# Varying a minibinder against a DUF1428 protein

The target is a bacterial DUF1428 domain-containing protein.

Target sequence: MLTAKLDDWHVAQIAKTVWMEQDALEYIEAVGDDVPEGKLTSFPMSVKLEEGEVVVFSWIRYTSREERDRILALVMADPRSQDHMSPESMPFDGKRMIFGGFIILVS

Starting binder sequence: HKSSWQQLAEFAIELAEKQDATDVDDAVRKLRAFAKRKGLNVSESQIDFFANFVMFRIYAAREAADNGDDGSDPDDYVLIHLKAALRQ

Computed backbone of the complex, before any changes:
């Protein structure tokens, strides 16, 4: 958490508000606590985690892939996305961020 | 009046929808060129973020097509983001 420069909780709350206003079904953001570094593969390896960093996991649920694409476009262009994602306040390294789409198998 | 972020985001969405990038380096070049052409106030990290977004969309669409996705879309779809943030 970047408490000296950013309030990660506040940034996550803005993101949740924007996504949920566009009819996402669920928005969860979780900060790594006891994530193993691994040897062959791991969450830290996937984002090239550096000393002093933590993995952050965001889960956004939609009714379909089509809805995900529609909602993502609206969220990405929302002016509030800029308000907490300015060049100096971006709380993560955009180069090391990864995205993945998933189908719920069991719920 | 659209902000620099909004203009860059809209261009990234256009690249993704048209599948007009061959890889992440190509997406970076196109996003950077657009930002320079429009005089946008954006950082390299923001350009990198949108390049990864563009390639995610393009690769996901290609995977769906290659697997014979014929309109039988799954219900309950999830997008996961993984990112590195400073500890505190």
């Amino acid at each position: 958490m970047l408490t000296a420069k950013l309030d990660d909780w506040h940034v996550a709350q803005i993101a949740k508000t924007v996504w949920m206003e566009q009819d996402a079904l669920e928005y969860i953001e979780a900060v790594g606590d006891d994530v193993p570094e691994g040897k062959l593969t791991s969450f830290p390896m996937s984002v090239k985690l550096e000393e002093g960093e933590v993995v952050v996991f965001s889960w956004i649920r939609y009714t379909s892939r089509e809805e995900r694409d529609r909602i993502l476009a609206l969220v990405m262009a929302d002016p509030r996305s800029q308000d907490h994602m300015s060049p100096e306040s971006m709380p993560f390294d955009g180069k090391r961020m990864i995205f993945g789409g998933f189908i719920i198998l069991v719920s | 009046h659209k902000s620099s972020w909004q203009q860059l985001a809209e261009f990234a969405i256009e690249l993704a929808e048209k599948q007009d990038a061959t890889d992440v380096d190509d997406a970076v070049r196109k996003l950077r060129a657009f930002a320079k052409r429009k005089g946008l106030n954006v950082s390299e990290s923001q350009i990198d973020f949108f390049a990864n977004f563009v390639m995610f969309r393009i690769y996901a669409a290609r995977e769906a097509a290659d697997n014979g996705d014929d309109g039988s879309d799954p219900d309950d779809y999830v997008l996961i983001h993984l990112k590195a943030a400073l500890r505190q």

All structures here are predicted, and every effect on binding is computed from them rather than measured.

## The strand and the first helix

L79, in the binder's strand, rests against target R68, L72 and G100. Does L79->F hurt or help binding?

It is predicted to hurt, so the starting design remains the template, the best design so far on which each trial builds. The variant cannot be placed reliably on the target, but a rigid ring may fit poorly where leucine sits.

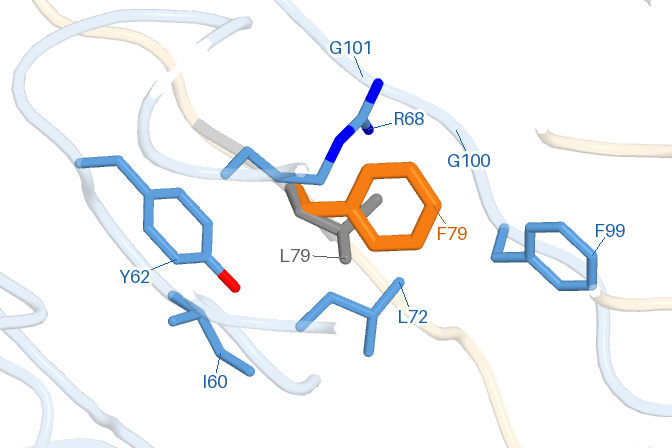
L79->F near target I60, R68 and L72, with the old side chain gray, the new one orange and target residues blue. Each close-up shows one of several predicted models, with close polar atoms joined by dashes; the text goes by what most predictions agree on, which may be fewer bonds.

E10, in the binder's first helix, only grazes target A77. After E10->D, does the binder attach better?

No, it is predicted to attach about as before, and the template stays. The shorter acid also grazes A77, suggesting that this side chain contributes little.

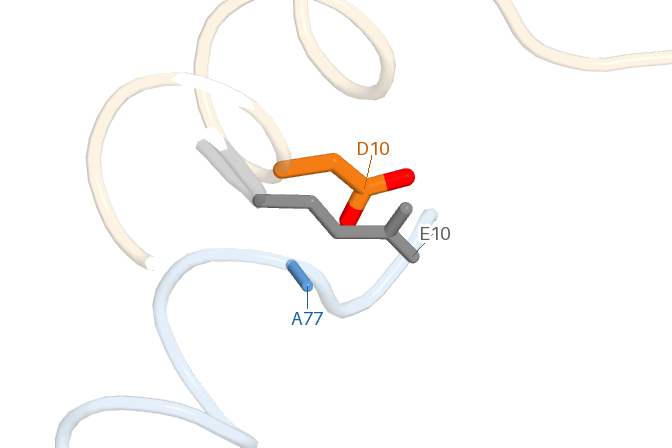
E10->D beside target A77.

Near the strand's end, binder L86 touches target L2. Does L86->N favour binding or disfavour it?

The prediction disfavours it, so leucine stays. N86 makes a backbone hydrogen bond with target P91, but the L2 contact goes, and binder F49 leaves target M90 and F92. The lost hydrophobic packing probably outweighs the new bond.

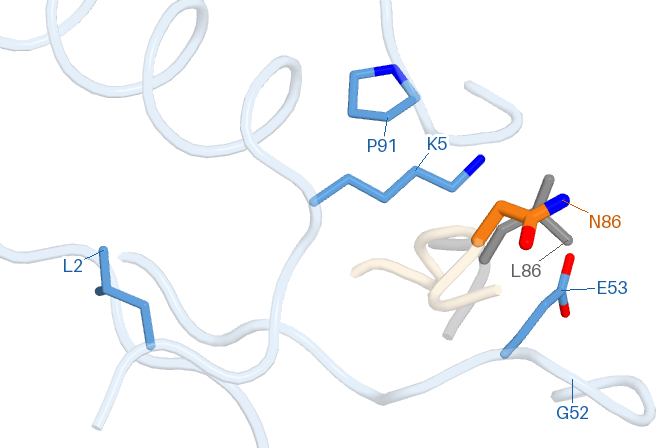
L86->N with target L2, K5 and P91.

## The third helix and the strand

N52, in the binder's third helix, hydrogen-bonds to the backbone of target G94 and K95. Binder R87, just past the strand, bonds to target G52 and E53 and touches V54. Which way does affinity move with N52->F and R87->W together?

Predicted affinity moves sharply downward, and both are dropped. No dependable complex emerges. Trading polar groups for bulky rings may cost hydrogen bonds, but neither mutation can be blamed alone.

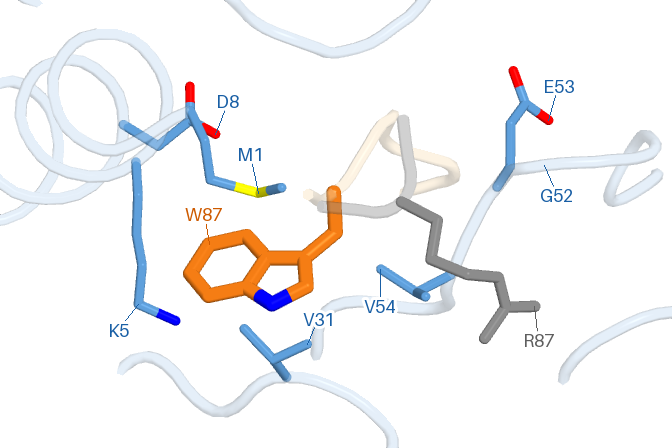
R87->W near target G52, E53 and V54.

Binder S45, in the third helix, hydrogen-bonds to the backbone of target G94. Is S45->N likely to harm binding?

No, it is predicted to be beneficial, and it joins the template. N45 keeps that bond, adds one to the backbone of target F92 and touches M90. The longer amide seems to reach backbone that serine cannot.

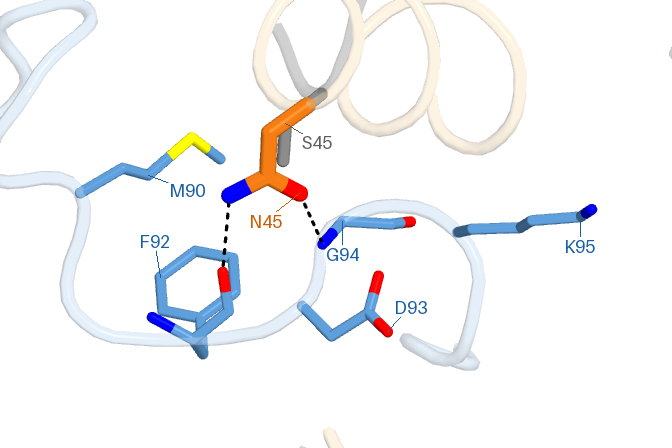
S45->N with target M90, F92 and G94.

In the strand, binder Y77 pairs its backbone with target Y62 and contacts S64, R65, R68, G101 and I103. Does Y77->A hurt or help?

Neither, in the prediction, and the template keeps tyrosine. Alanine retains the pairing and the contacts with target S64 and R65. The backbone may matter more here than the ring.

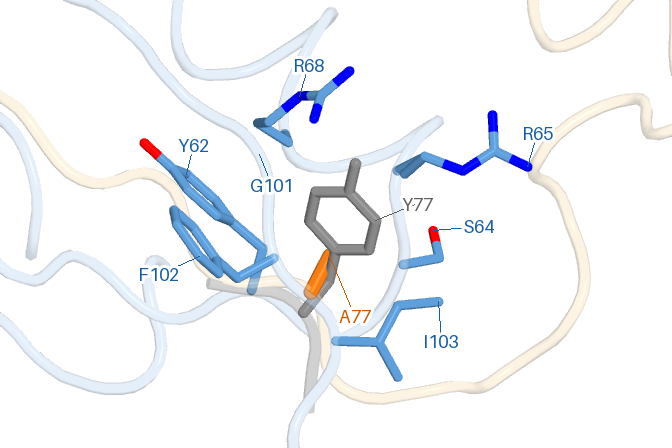
Y77->A among target Y62, S64, R65 and R68.

Midway along the strand, binder H81 nestles among target W19, S58, M97 and F99. Does the binder attach better after H81->M?

Yes, it is predicted to attach better, and M81 enters the template. It touches the same residues and keeps the backbone bond to target S58. Flexible, nonpolar methionine probably suits this largely hydrophobic pocket better than polar histidine.

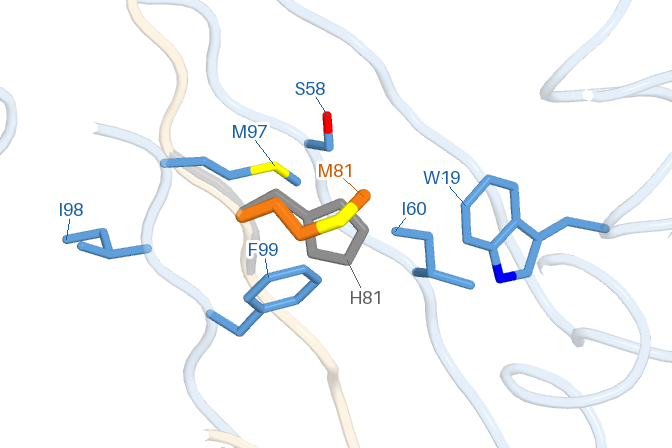
H81->M among target W19, S58, M97 and F99.

Binder A9, in the first helix, touches target A77, while binder Y77 lies against target S64, R65, R68 and G101 to I103. Do A9->L and Y77->W together favour binding?

They are predicted to disfavour it, and neither is kept. L9 meets target M76, and W77 gains packing with target Y62 but loses F102 and I103. Binder I13, F53 and F56 also lose contacts, so added bulk at either site may displace the helices.

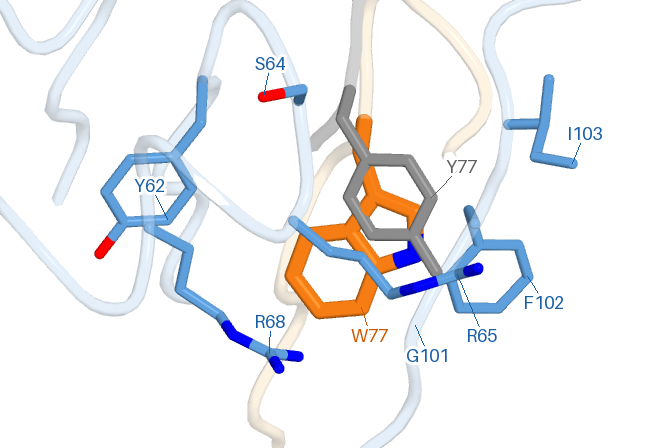
Y77->W with target Y62, R65, R68 and G101.

The strand's L79 now sits among target Y62, R68, L72 and F99. In which direction does affinity move with L79->I?

Steeply downward, by prediction, so leucine stays. Isoleucine keeps the backbone bond to target I60 but loses L72 and F99, and binder M81 loses target W19 and M97. The pocket appears to need leucine's shape, since even moving the branch nearer the backbone is costly.

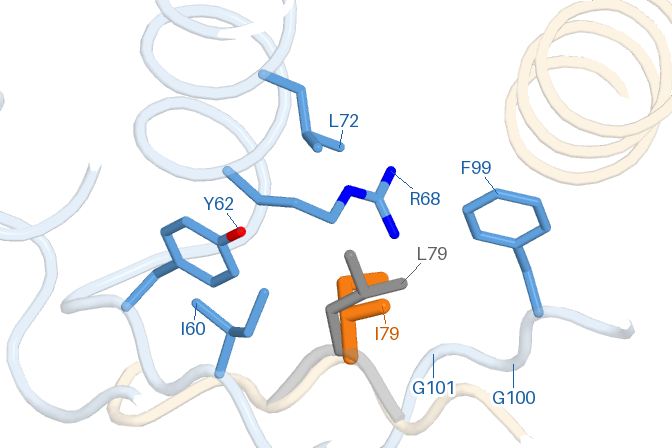
L79->I among target Y62, R68, L72 and F99.

## The connecting loop and the strand

Binder D75, in the loop before the strand, only brushes target T63 and I103. Is D75->E likely to be harmful?

No, it is predicted to be neutral, and the template is unchanged. E75 merely skims target T63, so extra length alone seems to offer little.

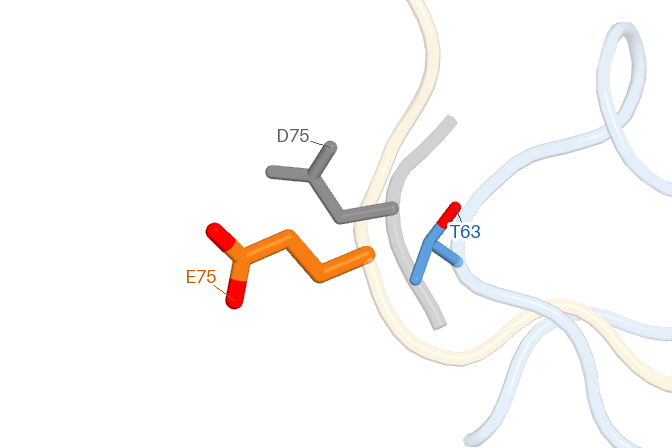
D75->E beside target T63.

At that same loosely engaged aspartate, does D75->Q hurt or help?

It helps predicted binding and is carried forward. Q75 lies against target I103 and makes backbone bonds with T63 and S64, while binder G71 gains one with target E66. Since similarly sized glutamate brings no gain, removing the charge may be what lets the loop settle.

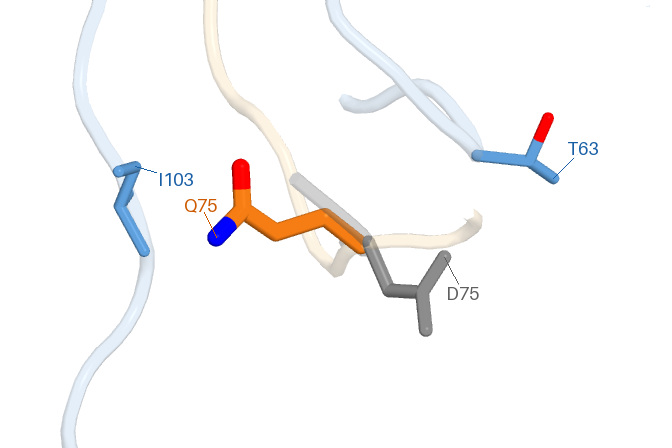
D75->Q with target T63 and I103.

Binder L82, in the strand, leans on target F43 and F57. After L82->Y, does the binder attach better?

No, modelled attachment is about as before, and leucine stays. Tyrosine hydrogen-bonds to the backbone of target F43 and also reaches V47, V55, V56 and I98. These extra contacts do not explain the unchanged result.

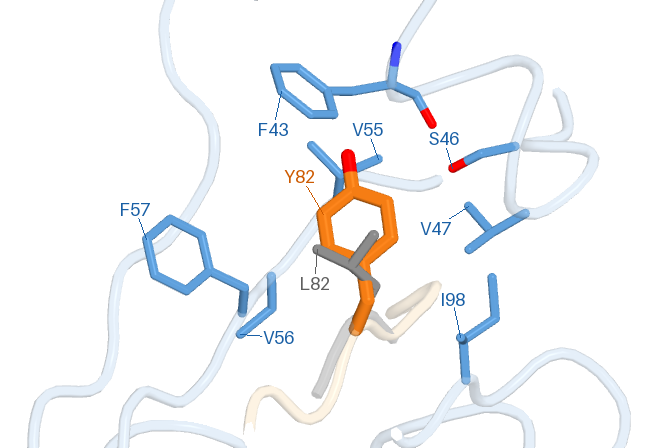
L82->Y among target F43, V47, F57 and I98.

In the loop, binder D76 forms a salt bridge with target R61 and pairs with I104, while binder R87 contacts target G52, E53 and V54. Do D76->M and R87->N together favour binding or disfavour it?

They disfavour it in the prediction, and both are dropped. Backbone pairing survives at both sites, but M76 only touches R61, and N87 touches E53 without a hydrogen bond. The lost salt bridge is a plausible cause, though it is not tested alone.

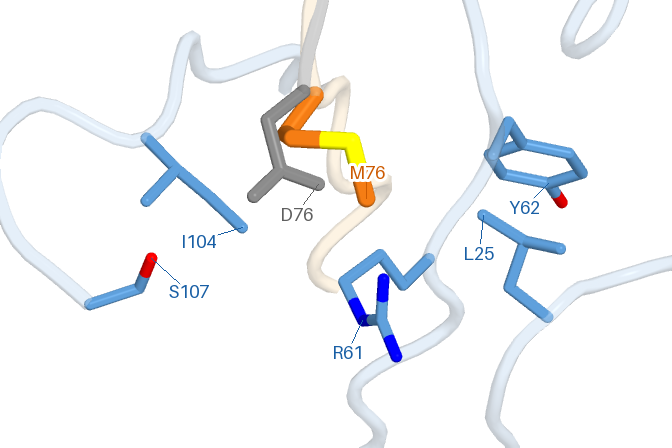
D76->M near target R61 and I104.

Binder R87 hydrogen-bonds to target G52 and E53 and rests on V54. Where does affinity move with R87->K?

Nowhere; predicted affinity stays put, as does the template. Lysine keeps the G52 backbone bond and lies against G52 and E53, suggesting that the hydrogen bond to E53 is dispensable.

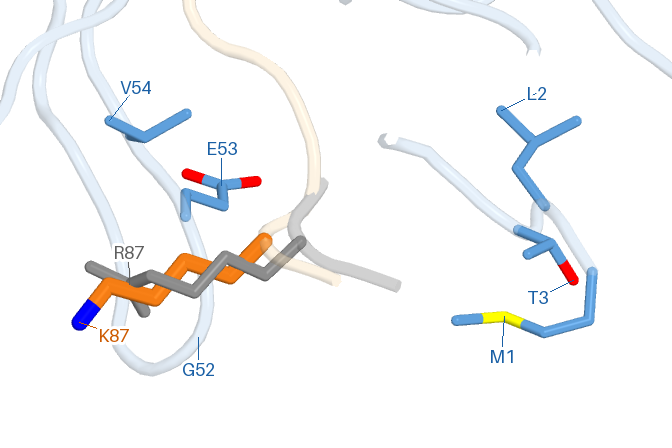
R87->K with target G52, E53 and V54.

In the strand, binder I80 sits against target F57, W59 and F102, and binder A84 touches target V47 and pairs with D93. Are I80->Y and A84->K together likely to be harmful?

Yes, they are predicted to be very harmful, and neither is kept. Y80 loses W59. K84 forms a salt bridge with target E53, but loses the D93 backbone bond and approaches positively charged R96. Crowding or repulsion could be responsible, and the two mutations' effects cannot be separated.

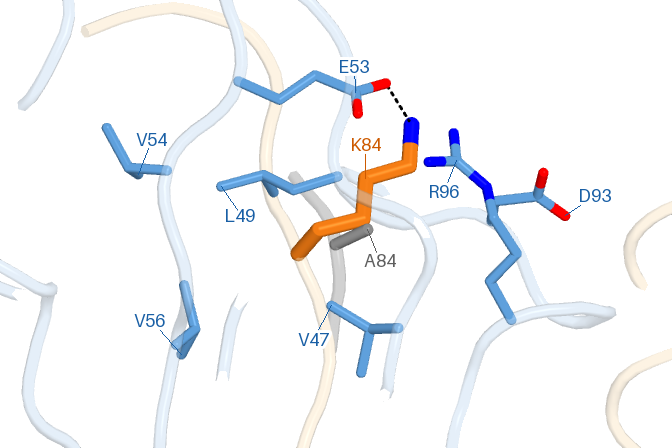
A84->K among target V47, E53, D93 and R96.

The strand's K83 makes a salt bridge with target E29, hydrogen-bonds to S58 and lies along V56, F92 and M97. Does K83->M hurt or help?

Neither, as computed, so lysine stays. Methionine gives up those polar links but keeps the packing and the backbone bond to V56. Burying an uncharged side chain may be easier, offsetting the loss.

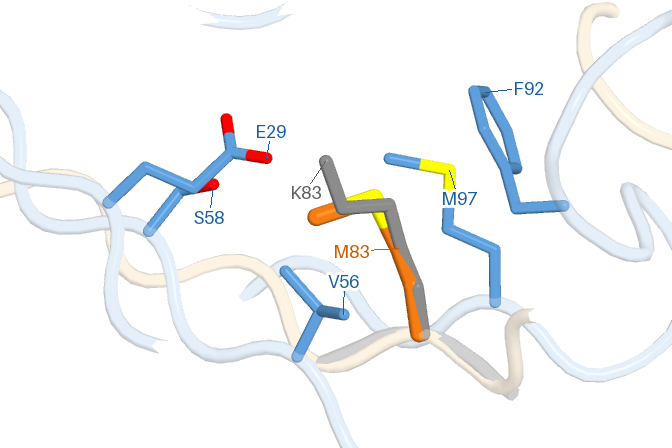
K83->M with target E29, V56, F92 and M97.

## Along the third helix and the neighbouring pocket

Binder N45 touches target M90 and bonds to the backbone of F92 and G94. Does the binder attach better after N45->W?

No, it is expected to attach less well, and asparagine stays. Tryptophan spreads over target M85, S86 and P87 and keeps a bond to F92, but not to G94. Binder S43 and Q46 lose target P87, so the ring may be pushing its neighbours aside.

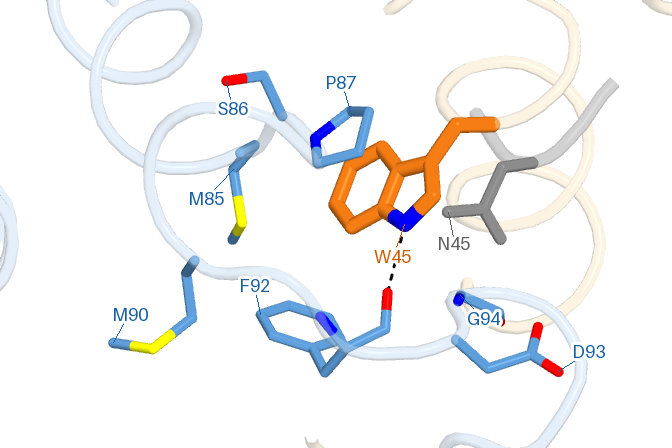
N45->W with target M85, P87, F92 and G94.

Binder L79 pairs with target I60 and fills the space among Y62, R68, L72 and F99. Does L79->P favour binding or disfavour it?

It strongly disfavours predicted binding and is dropped. Proline keeps a backbone bond to I60 but packs only against Y62. It probably underfills the pocket, and its constrained backbone generally suits strands poorly.

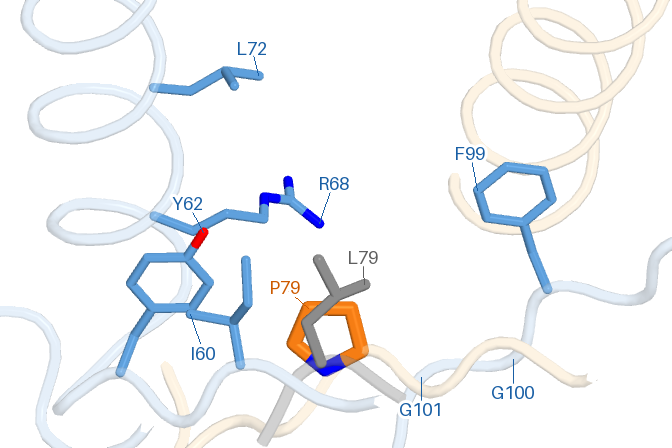
L79->P among target I60, Y62, L72 and F99.

In the third helix, binder A60 scarcely reaches target R68, and binder E63 has no lasting contact with the target. Which way does affinity move with A60->S and E63->R?

Upward, in the prediction, and both join the template. S60 hydrogen-bonds to target R68, while R63 sits near the like charge of target R65. The new bond or the changed overall charge may help, but neither mutation is tested alone.

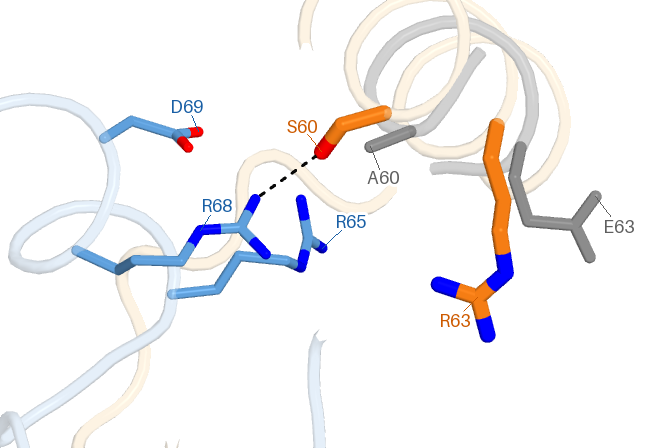
A60->S and E63->R with target R65, R68 and D69.

## The whole interface

The best design overall carries S45->N, A60->S, E63->R, D75->Q and H81->M, and is predicted to bind far better than the start.

Final binder sequence: HKSSWQQLAEFAIELAEKQDATDVDDAVRKLRAFAKRKGLNVSENQIDFFANFVMFRIYSARRAADNGDDGSDPQDYVLIMLKAALRQ

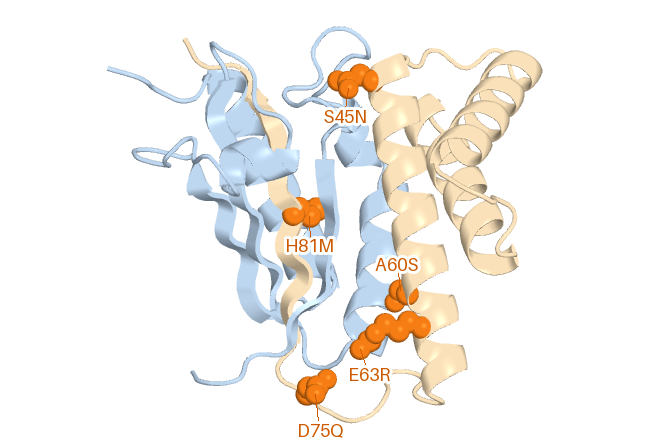
The final complex, with the target pale blue, the binder pale orange and side chains that differ from the start as orange spheres.

The predictions favour a binder strand, spanning roughly positions 77 to 85, that pairs its backbone with target strands on both sides. Its core prefers leucine at 79 and methionine at 81. Binder positions 77, 82, 83 and 87 each tolerate a substitution that preserves backbone pairing.

Alongside, binder F49, F53 and F56 cover a patch including target L72, M76 and F99, though they are not varied here. Around them, the predictions favour modest polar side chains on the binder: asparagine at 45, uncharged glutamine at 75, and serine at 60 together with arginine at 63.

They argue against phenylalanine, isoleucine or proline at binder position 79, tryptophan at 45 and asparagine at 86. On evidence from paired mutations only, they also discourage added bulk at 9 and 77, 52 and 87, or 80 and 84, and removing the charges at both 76 and 87.